Engineer: What surface does the nanobody cover on our target, the MaoC/PaaZ C-terminal domain-containing protein from Actinomycetes?

The target sequence is: MRSGELHPLGPVAMTESEIRAFAEQWDPLPIHVGDGGPFGGVIASGLHTFAVFQRLAVDAAYSSWAVVAGRAIREMVLPRPVFPGDVLTGWVRINRAAPPRNGMVQLEVEGRLANQHNEPVLTLLIASYVQTRAAFDHSVE

The starting nanobody is: QVQLVESGGGLVQPGRSLRLSCAASGYDFSLFGMAWYRQAPGKQRELVASIYSNGSTYYADSVKGRFTISRDNGKNTVYLQMNSLKPEDTAVYYCNVLATEYWGQGTQVTVSS

Here is the predicted structure of the unmutated complex.
Amino acid sequence: MRSGELHPLGPVAMTESEIRAFAEQWDPLPIHVGDGGPFGGVIASGLHTFAVFQRLAVDAAYSSWAVVAGRAIREMVLPRPVFPGDVLTGWVRINRAAPPRNGMVQLEVEGRLANQHNEPVLTLLIASYVQTRAAFDHSVE
Amino acid sequence: QVQLVESGGGLVQPGRSLRLSCAASGYDFSLFGMAWYRQAPGKQRELVASIYSNGSTYYADSVKGRFTISRDNGKNTVYLQMNSLKPEDTAVYYCNVLATEYWGQGTQVTVSS
Repeated sequence: MRSGELHPLGPVAMTESEIRAFAEQWDPLPIHVGDGGPFGGVIASGLHTFAVFQRLAVDAAYSSWAVVAGRAIREMVLPRPVFPGDVLTGWVRINRAAPPRNGMVQLEVEGRLANQHNEPVLTLLIASYVQTRAAFDHSVE
Repeated sequence: QVQLVESGGGLVQPGRSLRLSCAASGYDFSLFGMAWYRQAPGKQRELVASIYSNGSTYYADSVKGRFTISRDNGKNTVYLQMNSLKPEDTAVYYCNVLATEYWGQGTQVTVSS
């Protein structure tokens, strides 16, 4: 696995019904569930944007990386709101990997999502643990 | 080692057409969205058109109906067909891998009588 390789995410459309449903369950601030506010309508919860990133990253990359556990979100920046109808694309990459220790590798992972205007809506820097292939194969036997 | 190489720019009269090409290498082209941007002297770089990996497209209002973005995954190439060119379309046109900082060198398009 080579550091710096981008794994593409999306495209995925963000619908108003999904934005409201997520917010009603997890982040019911008026700006996420109401019909008014400083943005002229609802905007997605930042937690929703992160959840979308996570789902896309699992499908595109993490399943093949044998991710065991998240260690930390070192930085999460939400530079712009996500509006109903936005189409999100992005990428995830490994910035660096520590030497293996006890069948595990600590990764520094960077992620980004952008809207249909190619404007950033999420940037992430996270630390994760993954199993080496040998440790993974042993653990499932 | 991602490389994007634009071609097809030039000087044309208003109302004429040009077709830009961007040859890509060093990554799995079919998995990424691609975009054309342009930058006129003294202005900020602006998105012109995008084509996603699933084939859907987006166009800036200023070029809708005149410009067409397309891709050929077999040739690792993205195209911009520019019809009914106007002096306002004069700019350096850049190819970009969507959501990334991978850019081509640019190709000049000049629309002048």

Analyst: It covers a patch of strands and loops. The target's strands supply His7, Pro8, Val87, Thr89, Gly90 and Trp91, and its loops supply Leu6, Gly10, Pro11, Gln116, His117 and Asn118. Numbering runs sequentially along each chain, without an antibody scheme. Every structure and outcome here is computed, not measured. Each trial makes swaps in the template, the best nanobody so far.

Engineer: The first trial makes Phe32→Tyr in CDR1 and Ser56→Lys in CDR2. Phe32 rests on the target's Leu6 and Pro8, while Ser56 has no lasting contact. Would this count as affinity maturation?

Analyst: No, predicted affinity erodes sharply, and no reliable binding pose emerges. The added hydroxyl may suit that nonpolar patch poorly, though the lysine could also be responsible. The starting design remains the template.

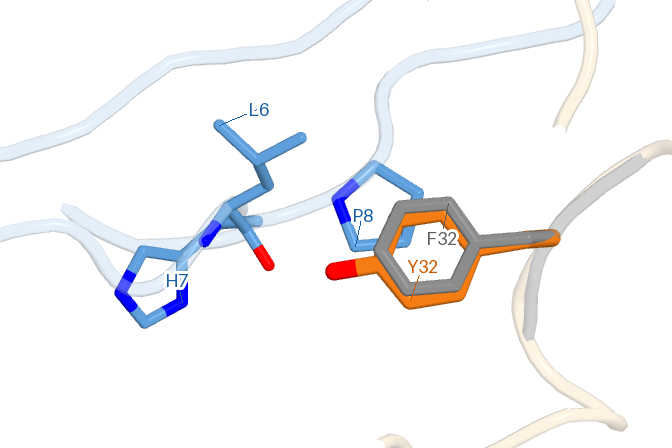
Phe32→Tyr overlaid on the template's pose near target Leu6, His7 and Pro8, with the old side chain gray, the new one orange and the target's residues blue. Here and below, any dashes link polar atoms that lie close in one sampled model; the description keeps to bonds found in a majority of the models.

Engineer: Tyr58 in CDR2 lies against the target's His117 and hydrogen-bonds to it, while Asn96 in CDR3 hydrogen-bonds to the target's Asn118. Tighter or looser after Tyr58→Met and Asn96→Val?

Analyst: Much looser in the prediction, so neither is kept. The nanobody has no dependable placement. Both swaps remove hydrogen-bonding groups, but that doesn't establish that either bond is essential.

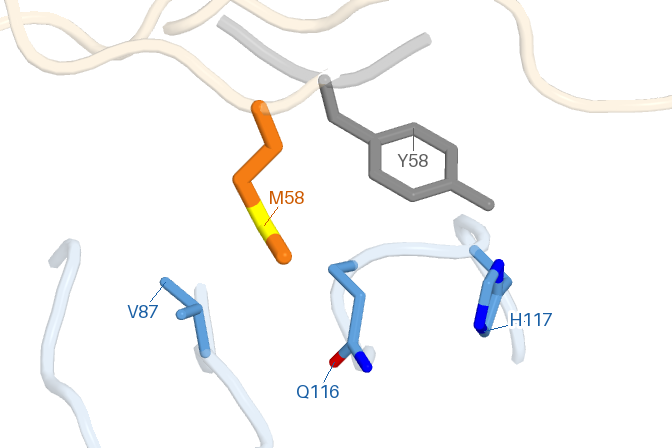
Tyr58→Met beside target Val87, Gln116 and His117.

Engineer: Take Phe32→Trp, over the target's Leu6 and Pro8, with Tyr58→Pro, at its His117. Does that undermine what the template does well?

Analyst: No, it builds on it, with better predicted binding, and becomes the template. Trp32 keeps Leu6 and Pro8 and also reaches the target's His7 and Trp91, while Pro58 makes no stable contact. The binder's Asn54 now meets target Pro11, and its Ala99 meets target Gly90. Its Tyr37 and Thr100 lose their packing against target Asn118 and Leu6, respectively. The larger indole ring plausibly covers the strand surface better, although the two swaps' contributions can't be separated.

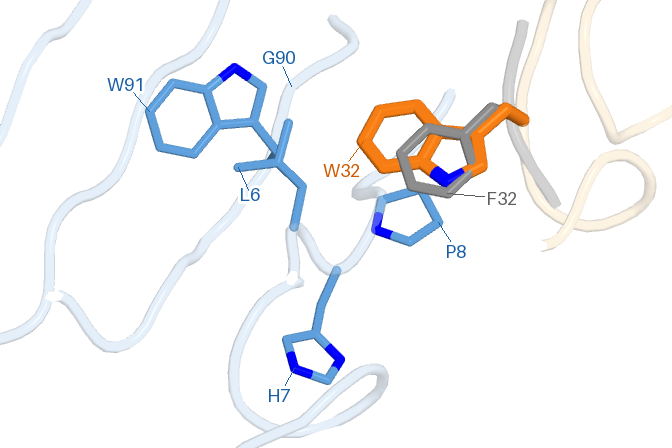
Phe32→Trp among target Leu6, His7, Pro8 and Trp91.

Engineer: Tyr52 in CDR2 sits on the target's Pro11, Val87 and Thr89, and Leu98 in CDR3 grazes its Thr89 and Asn118. Would Tyr52→Thr with Leu98→Gly mature affinity?

Analyst: No, computed affinity falls steeply, and the template stays. No convincing complex forms. Threonine may be too short to span the tyrosine's patch, and glycine may make CDR3 too flexible.

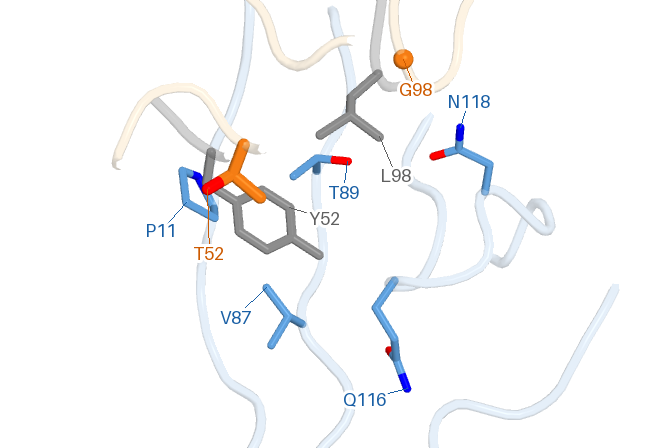
Tyr52→Thr and Leu98→Gly near target Pro11, Val87, Thr89 and Asn118.

Engineer: Tyr52 and its CDR2 neighbor Asn54 both lean on the target's Pro11. Tighter or looser with Tyr52→Arg and Asn54→Phe?

Analyst: Far looser, as modelled, and both are dropped. With no trustworthy pose, I can only infer that a flexible, charged arginine replaces a flat ring poorly, or that phenylalanine crowds the proline.

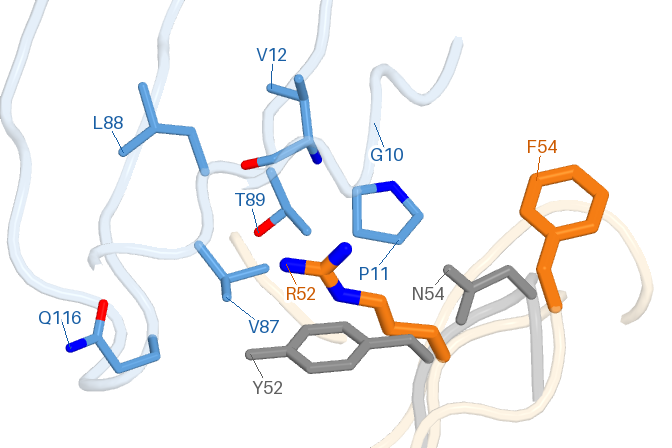
Tyr52→Arg and Asn54→Phe overlaid on the template's pose near target Gly10, Pro11, Val87 and Thr89.

Engineer: Do Tyr52→Phe and Asn54→Ala undermine the template's hold around that same proline?

Analyst: Yes, they badly undermine predicted binding, so the template stands. The placement becomes uncertain even though phenylalanine keeps the ring. The tyrosine's hydroxyl, the asparagine's side chain or both may therefore matter, but the template shows no hydrogen bond from either to the target that would explain it.

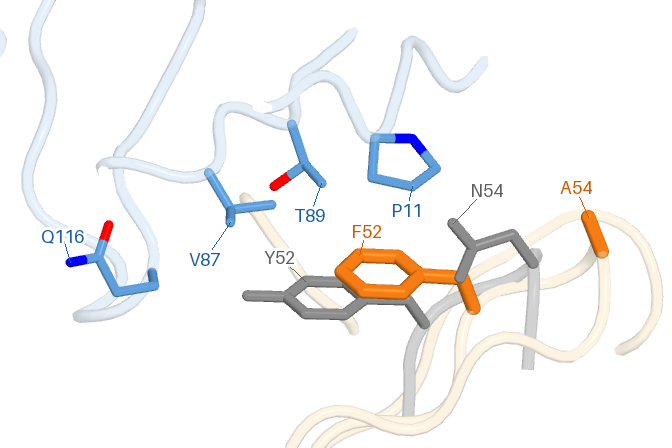
Tyr52→Phe and Asn54→Ala beside target Pro11, Val87 and Thr89.

Engineer: Ser53 in CDR2 brushes the target's Gly10 and Pro11. Ala99 in CDR3 nestles against target Thr89 and Gly90, with backbone hydrogen bonds to Trp91 and Asn118. Would Ser53→Asp with Ala99→Val be affinity-maturing?

Analyst: No, expected affinity erodes heavily, and neither carries forward. There is no credible pose. Branched valine might push the backbone away from its partners, and aspartate would bring charge to an uncharged loop surface.

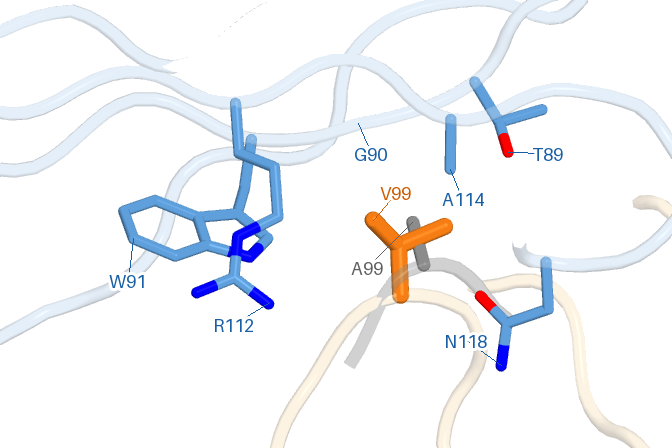
Ala99→Val among target Thr89, Gly90, Trp91 and Asn118.

Engineer: Tyr52→Lys replaces the ring on target Pro11, Val87 and Thr89, and Tyr102→Phe alters a CDR3 contact with target Leu6. Tighter or looser?

Analyst: Looser by a wide predicted margin, leaving the template unchanged. The new contacts can't be assigned. Lysine probably fits that largely nonpolar patch poorly, though its effect isn't isolated.

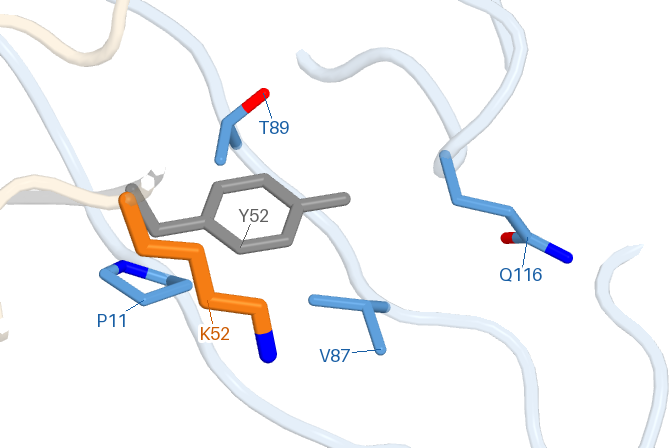
Tyr52→Lys overlaid on the template's pose near target Pro11, Val87 and Thr89.

Engineer: At those same contacts, does Tyr52→Ser with Tyr102→Phe undermine the template?

Analyst: Yes, severely, according to the prediction, and the pair is set aside. No clear pose appears. Serine would leave much of Tyr52's patch uncovered, but this trial shares Tyr102→Phe with the previous one, so that swap could contribute to both results.

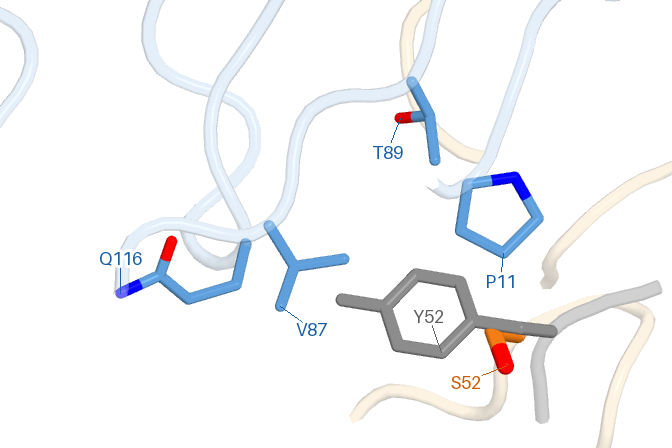
Tyr52→Ser facing target Pro11, Val87 and Thr89.

Engineer: Trp32 spans the target's Leu6, His7, Pro8 and Trp91, while Leu98 only skims its Thr89 and Asn118. Would Trp32→Leu with Leu98→Glu mature affinity?

Analyst: No, modelled affinity drops a long way, so we keep the template. The binding geometry is unresolved. Leucine is hydrophobic but presumably lacks the indole's breadth, and glutamate may be costly to shield from water.

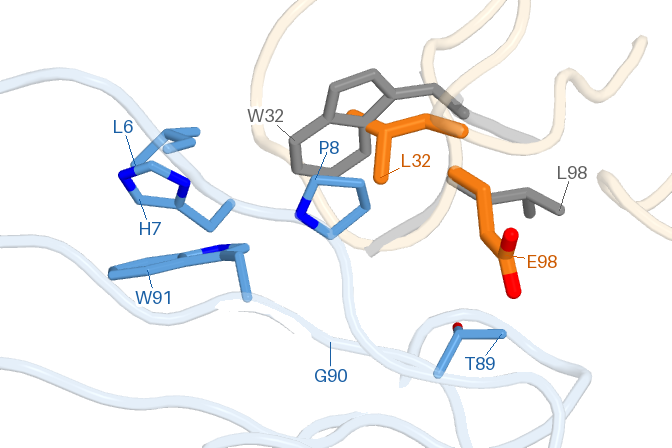
Trp32→Leu and Leu98→Glu overlaid on the template's pose near target Leu6, Pro8, Thr89 and Trp91.

Engineer: Trp32→Gly removes that same indole, and Thr100→Asn changes a CDR3 residue in light contact with target Leu6, Trp91 and Asn118. Tighter or looser?

Analyst: Much looser, as computed, and both are discarded. The nanobody finds no settled position. Glycine has no side chain to cover the patch, which seems likelier to matter than the change at Thr100.

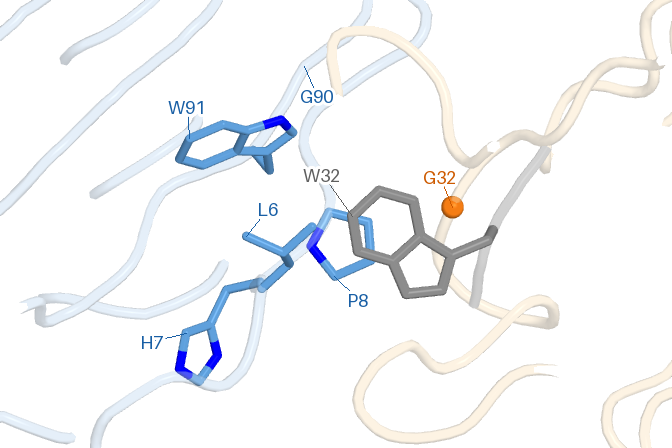
Trp32→Gly beside target Leu6, His7, Pro8 and Trp91.

Engineer: Trp32→Tyr puts a different aromatic over the target's Pro8 and Trp91. It comes with Asn96→Phe, where the asparagine now just reaches target Asn118. Does the pair undermine the template?

Analyst: Yes, predicted binding suffers greatly, and the template holds. Without a reliable complex, the cause is open: tyrosine may cover too little, or phenylalanine may be too bulky at 96.

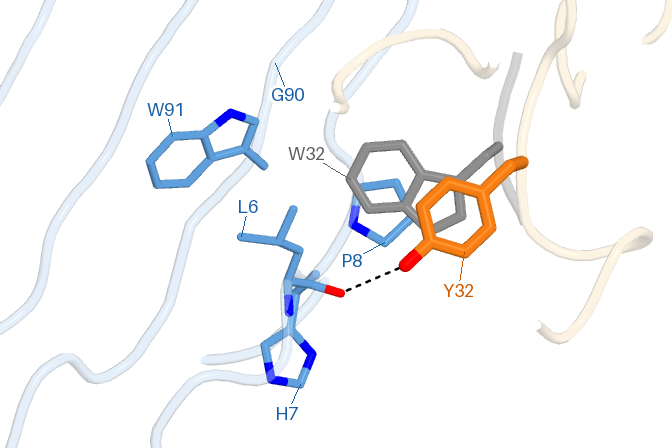
Trp32→Tyr near target Leu6, His7, Pro8 and Trp91.

Engineer: Suppose that same Trp32→Tyr comes with Asp28→Thr, at a CDR1 position with no persistent target contact. Is that affinity-maturing?

Analyst: No, expected affinity erodes sharply, and neither swap stays. Again there is no dependable pose. Tyrosine at 32 has now fared poorly with three different partners, which points toward it as a cause without proving it.

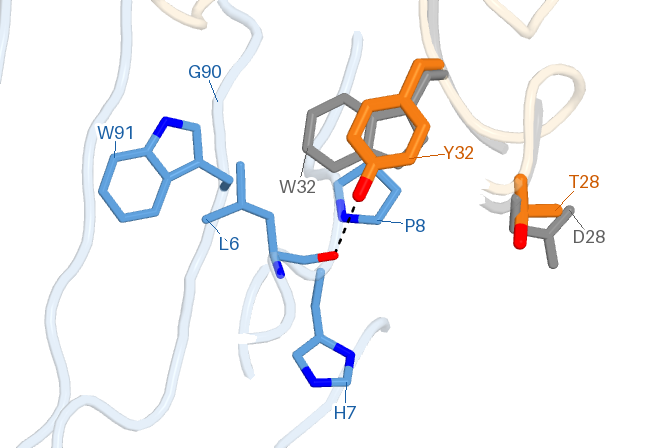
Trp32→Tyr and Asp28→Thr with target Leu6, His7, Pro8 and Trp91.

Engineer: Asn96 lightly touches the target's Asn118, and Tyr102 rests on its Leu6. Tighter or looser after Asn96→Leu and Tyr102→Lys?

Analyst: Tighter in the prediction, and both join the template. Leu96 sits against Asn118, while Lys102 has no regular target contact. Even a polar side chain offers a surface for packing, and leucine may have a suitable reach and shape. Hydrophobicity alone is a weak explanation, given the earlier pairs containing valine or phenylalanine there. Lys102 may also contribute in a way the contacts don't show.

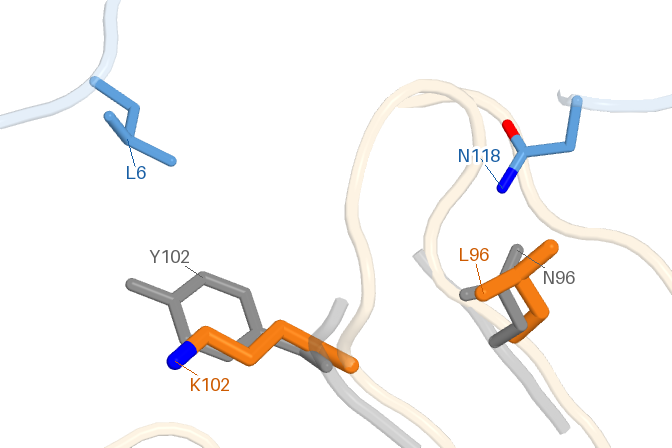
Asn96→Leu and Tyr102→Lys with target Leu6 and Asn118.

Engineer: In CDR1, Leu31 grazes the target's Pro8, while Trp32 covers it along with Leu6, His7 and Trp91. Do Leu31→Trp and Trp32→Ile undermine the new template?

Analyst: Yes, modelled binding is far worse, so they aren't adopted. No convincing placement remains. A tryptophan one position over apparently can't stand in for Trp32, perhaps because it points elsewhere.

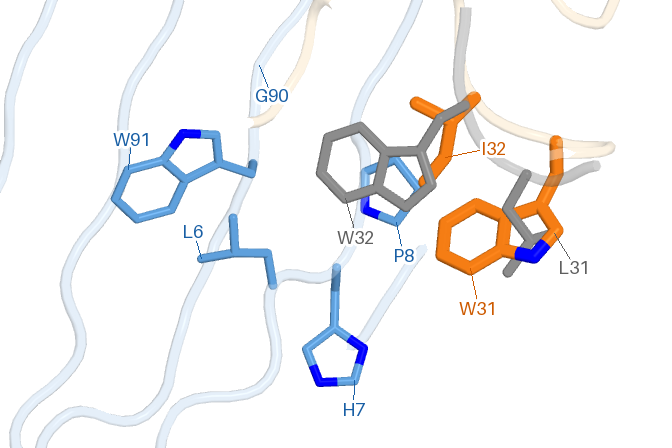
Trp32→Ile and Leu31→Trp overlaid on the template's pose near target Leu6, His7, Pro8 and Trp91.

Engineer: Tyr52 still covers target Pro11, Val87 and Thr89, and Leu98 skims target Thr89 and Asn118. Would Tyr52→Leu with Leu98→Phe mature affinity?

Analyst: No, predicted affinity erodes greatly, and the template is retained. Phe98 presses against the target's Thr89, Gln116 and Asn118, but Leu52 only brushes its Val87. The binder's Tyr37 shifts its hydrogen bond from the target's His117 backbone to Asn118. Binder Leu47 and Thr100 gain packing against target His117 and Leu6, while binder Leu96 and Ala99 lose theirs against Asn118 and Gly90. The added contacts seemingly can't repay the losses, notably Tyr52's patch.

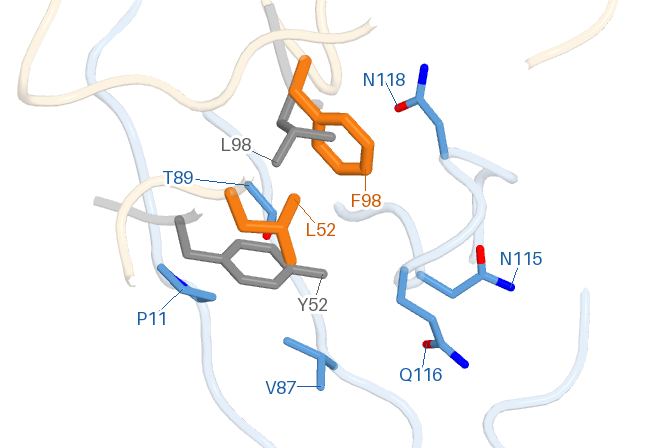
Tyr52→Leu and Leu98→Phe near target Pro11, Val87, Thr89, Gln116 and Asn118.

Engineer: Trp32→Tyr and Tyr52→Leu change the rings over the target's Pro8 and Pro11, respectively. Tighter or looser?

Analyst: Far looser, as computed, and neither is kept. The pose is uncertain. Shrinking both side chains probably weakens packing on both patches at once.

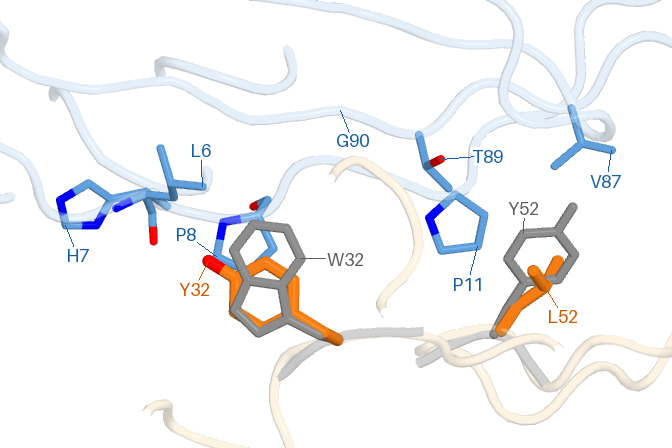
Trp32→Tyr and Tyr52→Leu overlaid on the template's pose near target Leu6, Pro8, Pro11, Val87 and Thr89.

Engineer: Consider Tyr52→Gln, on target Pro11, Val87 and Thr89, with Leu98→Gln, at the edge of target Thr89 and Asn118. Does that undermine what the template does well?

Analyst: Yes, it heavily undermines expected binding, so the template stays. Gln98 lies against Thr89, but Gln52 retains only a glancing contact with Pro11. A flexible amide likely can't reproduce the tyrosine's broad face.

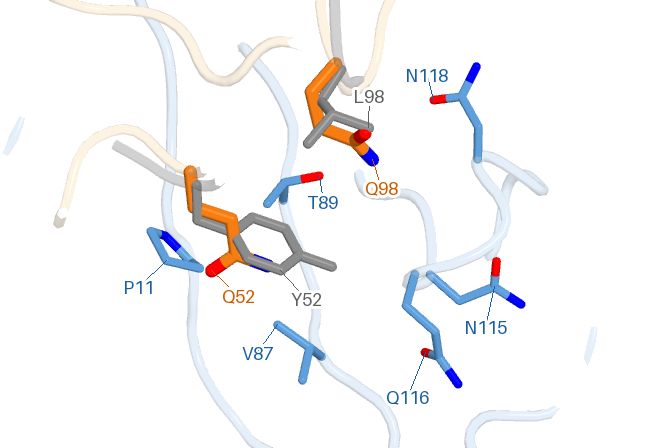
Tyr52→Gln and Leu98→Gln beside target Pro11, Val87, Thr89 and Asn118.

Engineer: Which design comes out best overall?

Analyst: The one carrying Phe32→Trp, Tyr58→Pro, Asn96→Leu and Tyr102→Lys. Its predicted binding is far better than the starting design's, with moderate confidence in the modelled interface.

Its sequence is: QVQLVESGGGLVQPGRSLRLSCAASGYDFSLWGMAWYRQAPGKQRELVASIYSNGSTPYADSVKGRFTISRDNGKNTVYLQMNSLKPEDTAVYYCLVLATEKWGQGTQVTVSS

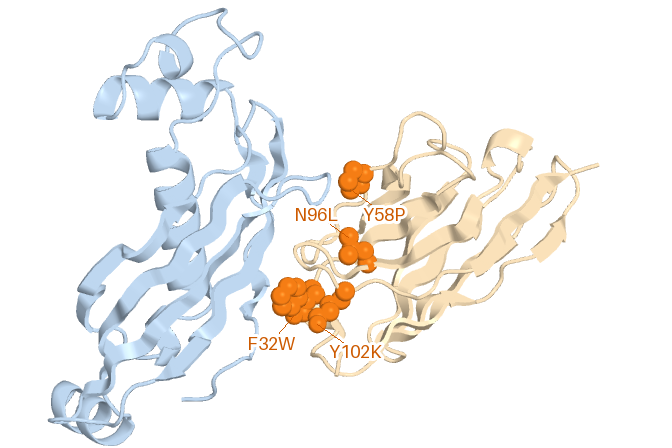
The whole final complex, with the target pale blue, the binder pale orange and the side chains that differ from the start as orange spheres.

Engineer: So what does this target want from a binder?

Analyst: The predictions favor two broad aromatic side chains: Trp32 over the target's Leu6, His7, Pro8 and Trp91, and Tyr52 over its Pro11, Val87 and Thr89, with the binder's Asn54 alongside. In CDR3 they favor a small Ala99, close to target Thr89 and Gly90, with backbone hydrogen bonds to Trp91 and Asn118. That same Asn118 receives packing from the binder's medium-sized, nonpolar Leu96 and a backbone hydrogen bond from its Thr100. Framework Tyr37 bonds to the target's His117 backbone. The binder's original tyrosine contacts at 58 and 102 appear dispensable in this setting.

The predictions disfavor trading Trp32 for anything smaller, or Tyr52 for a small, charged, amide or aliphatic side chain. Even phenylalanine at 52 fares poorly when paired with Ala54. Extra contact at 98 doesn't rescue the loss of that tyrosine, and added bulk at 99 looks risky. Because every trial pairs two swaps, these preferences are inferences, best supported at positions 32 and 52.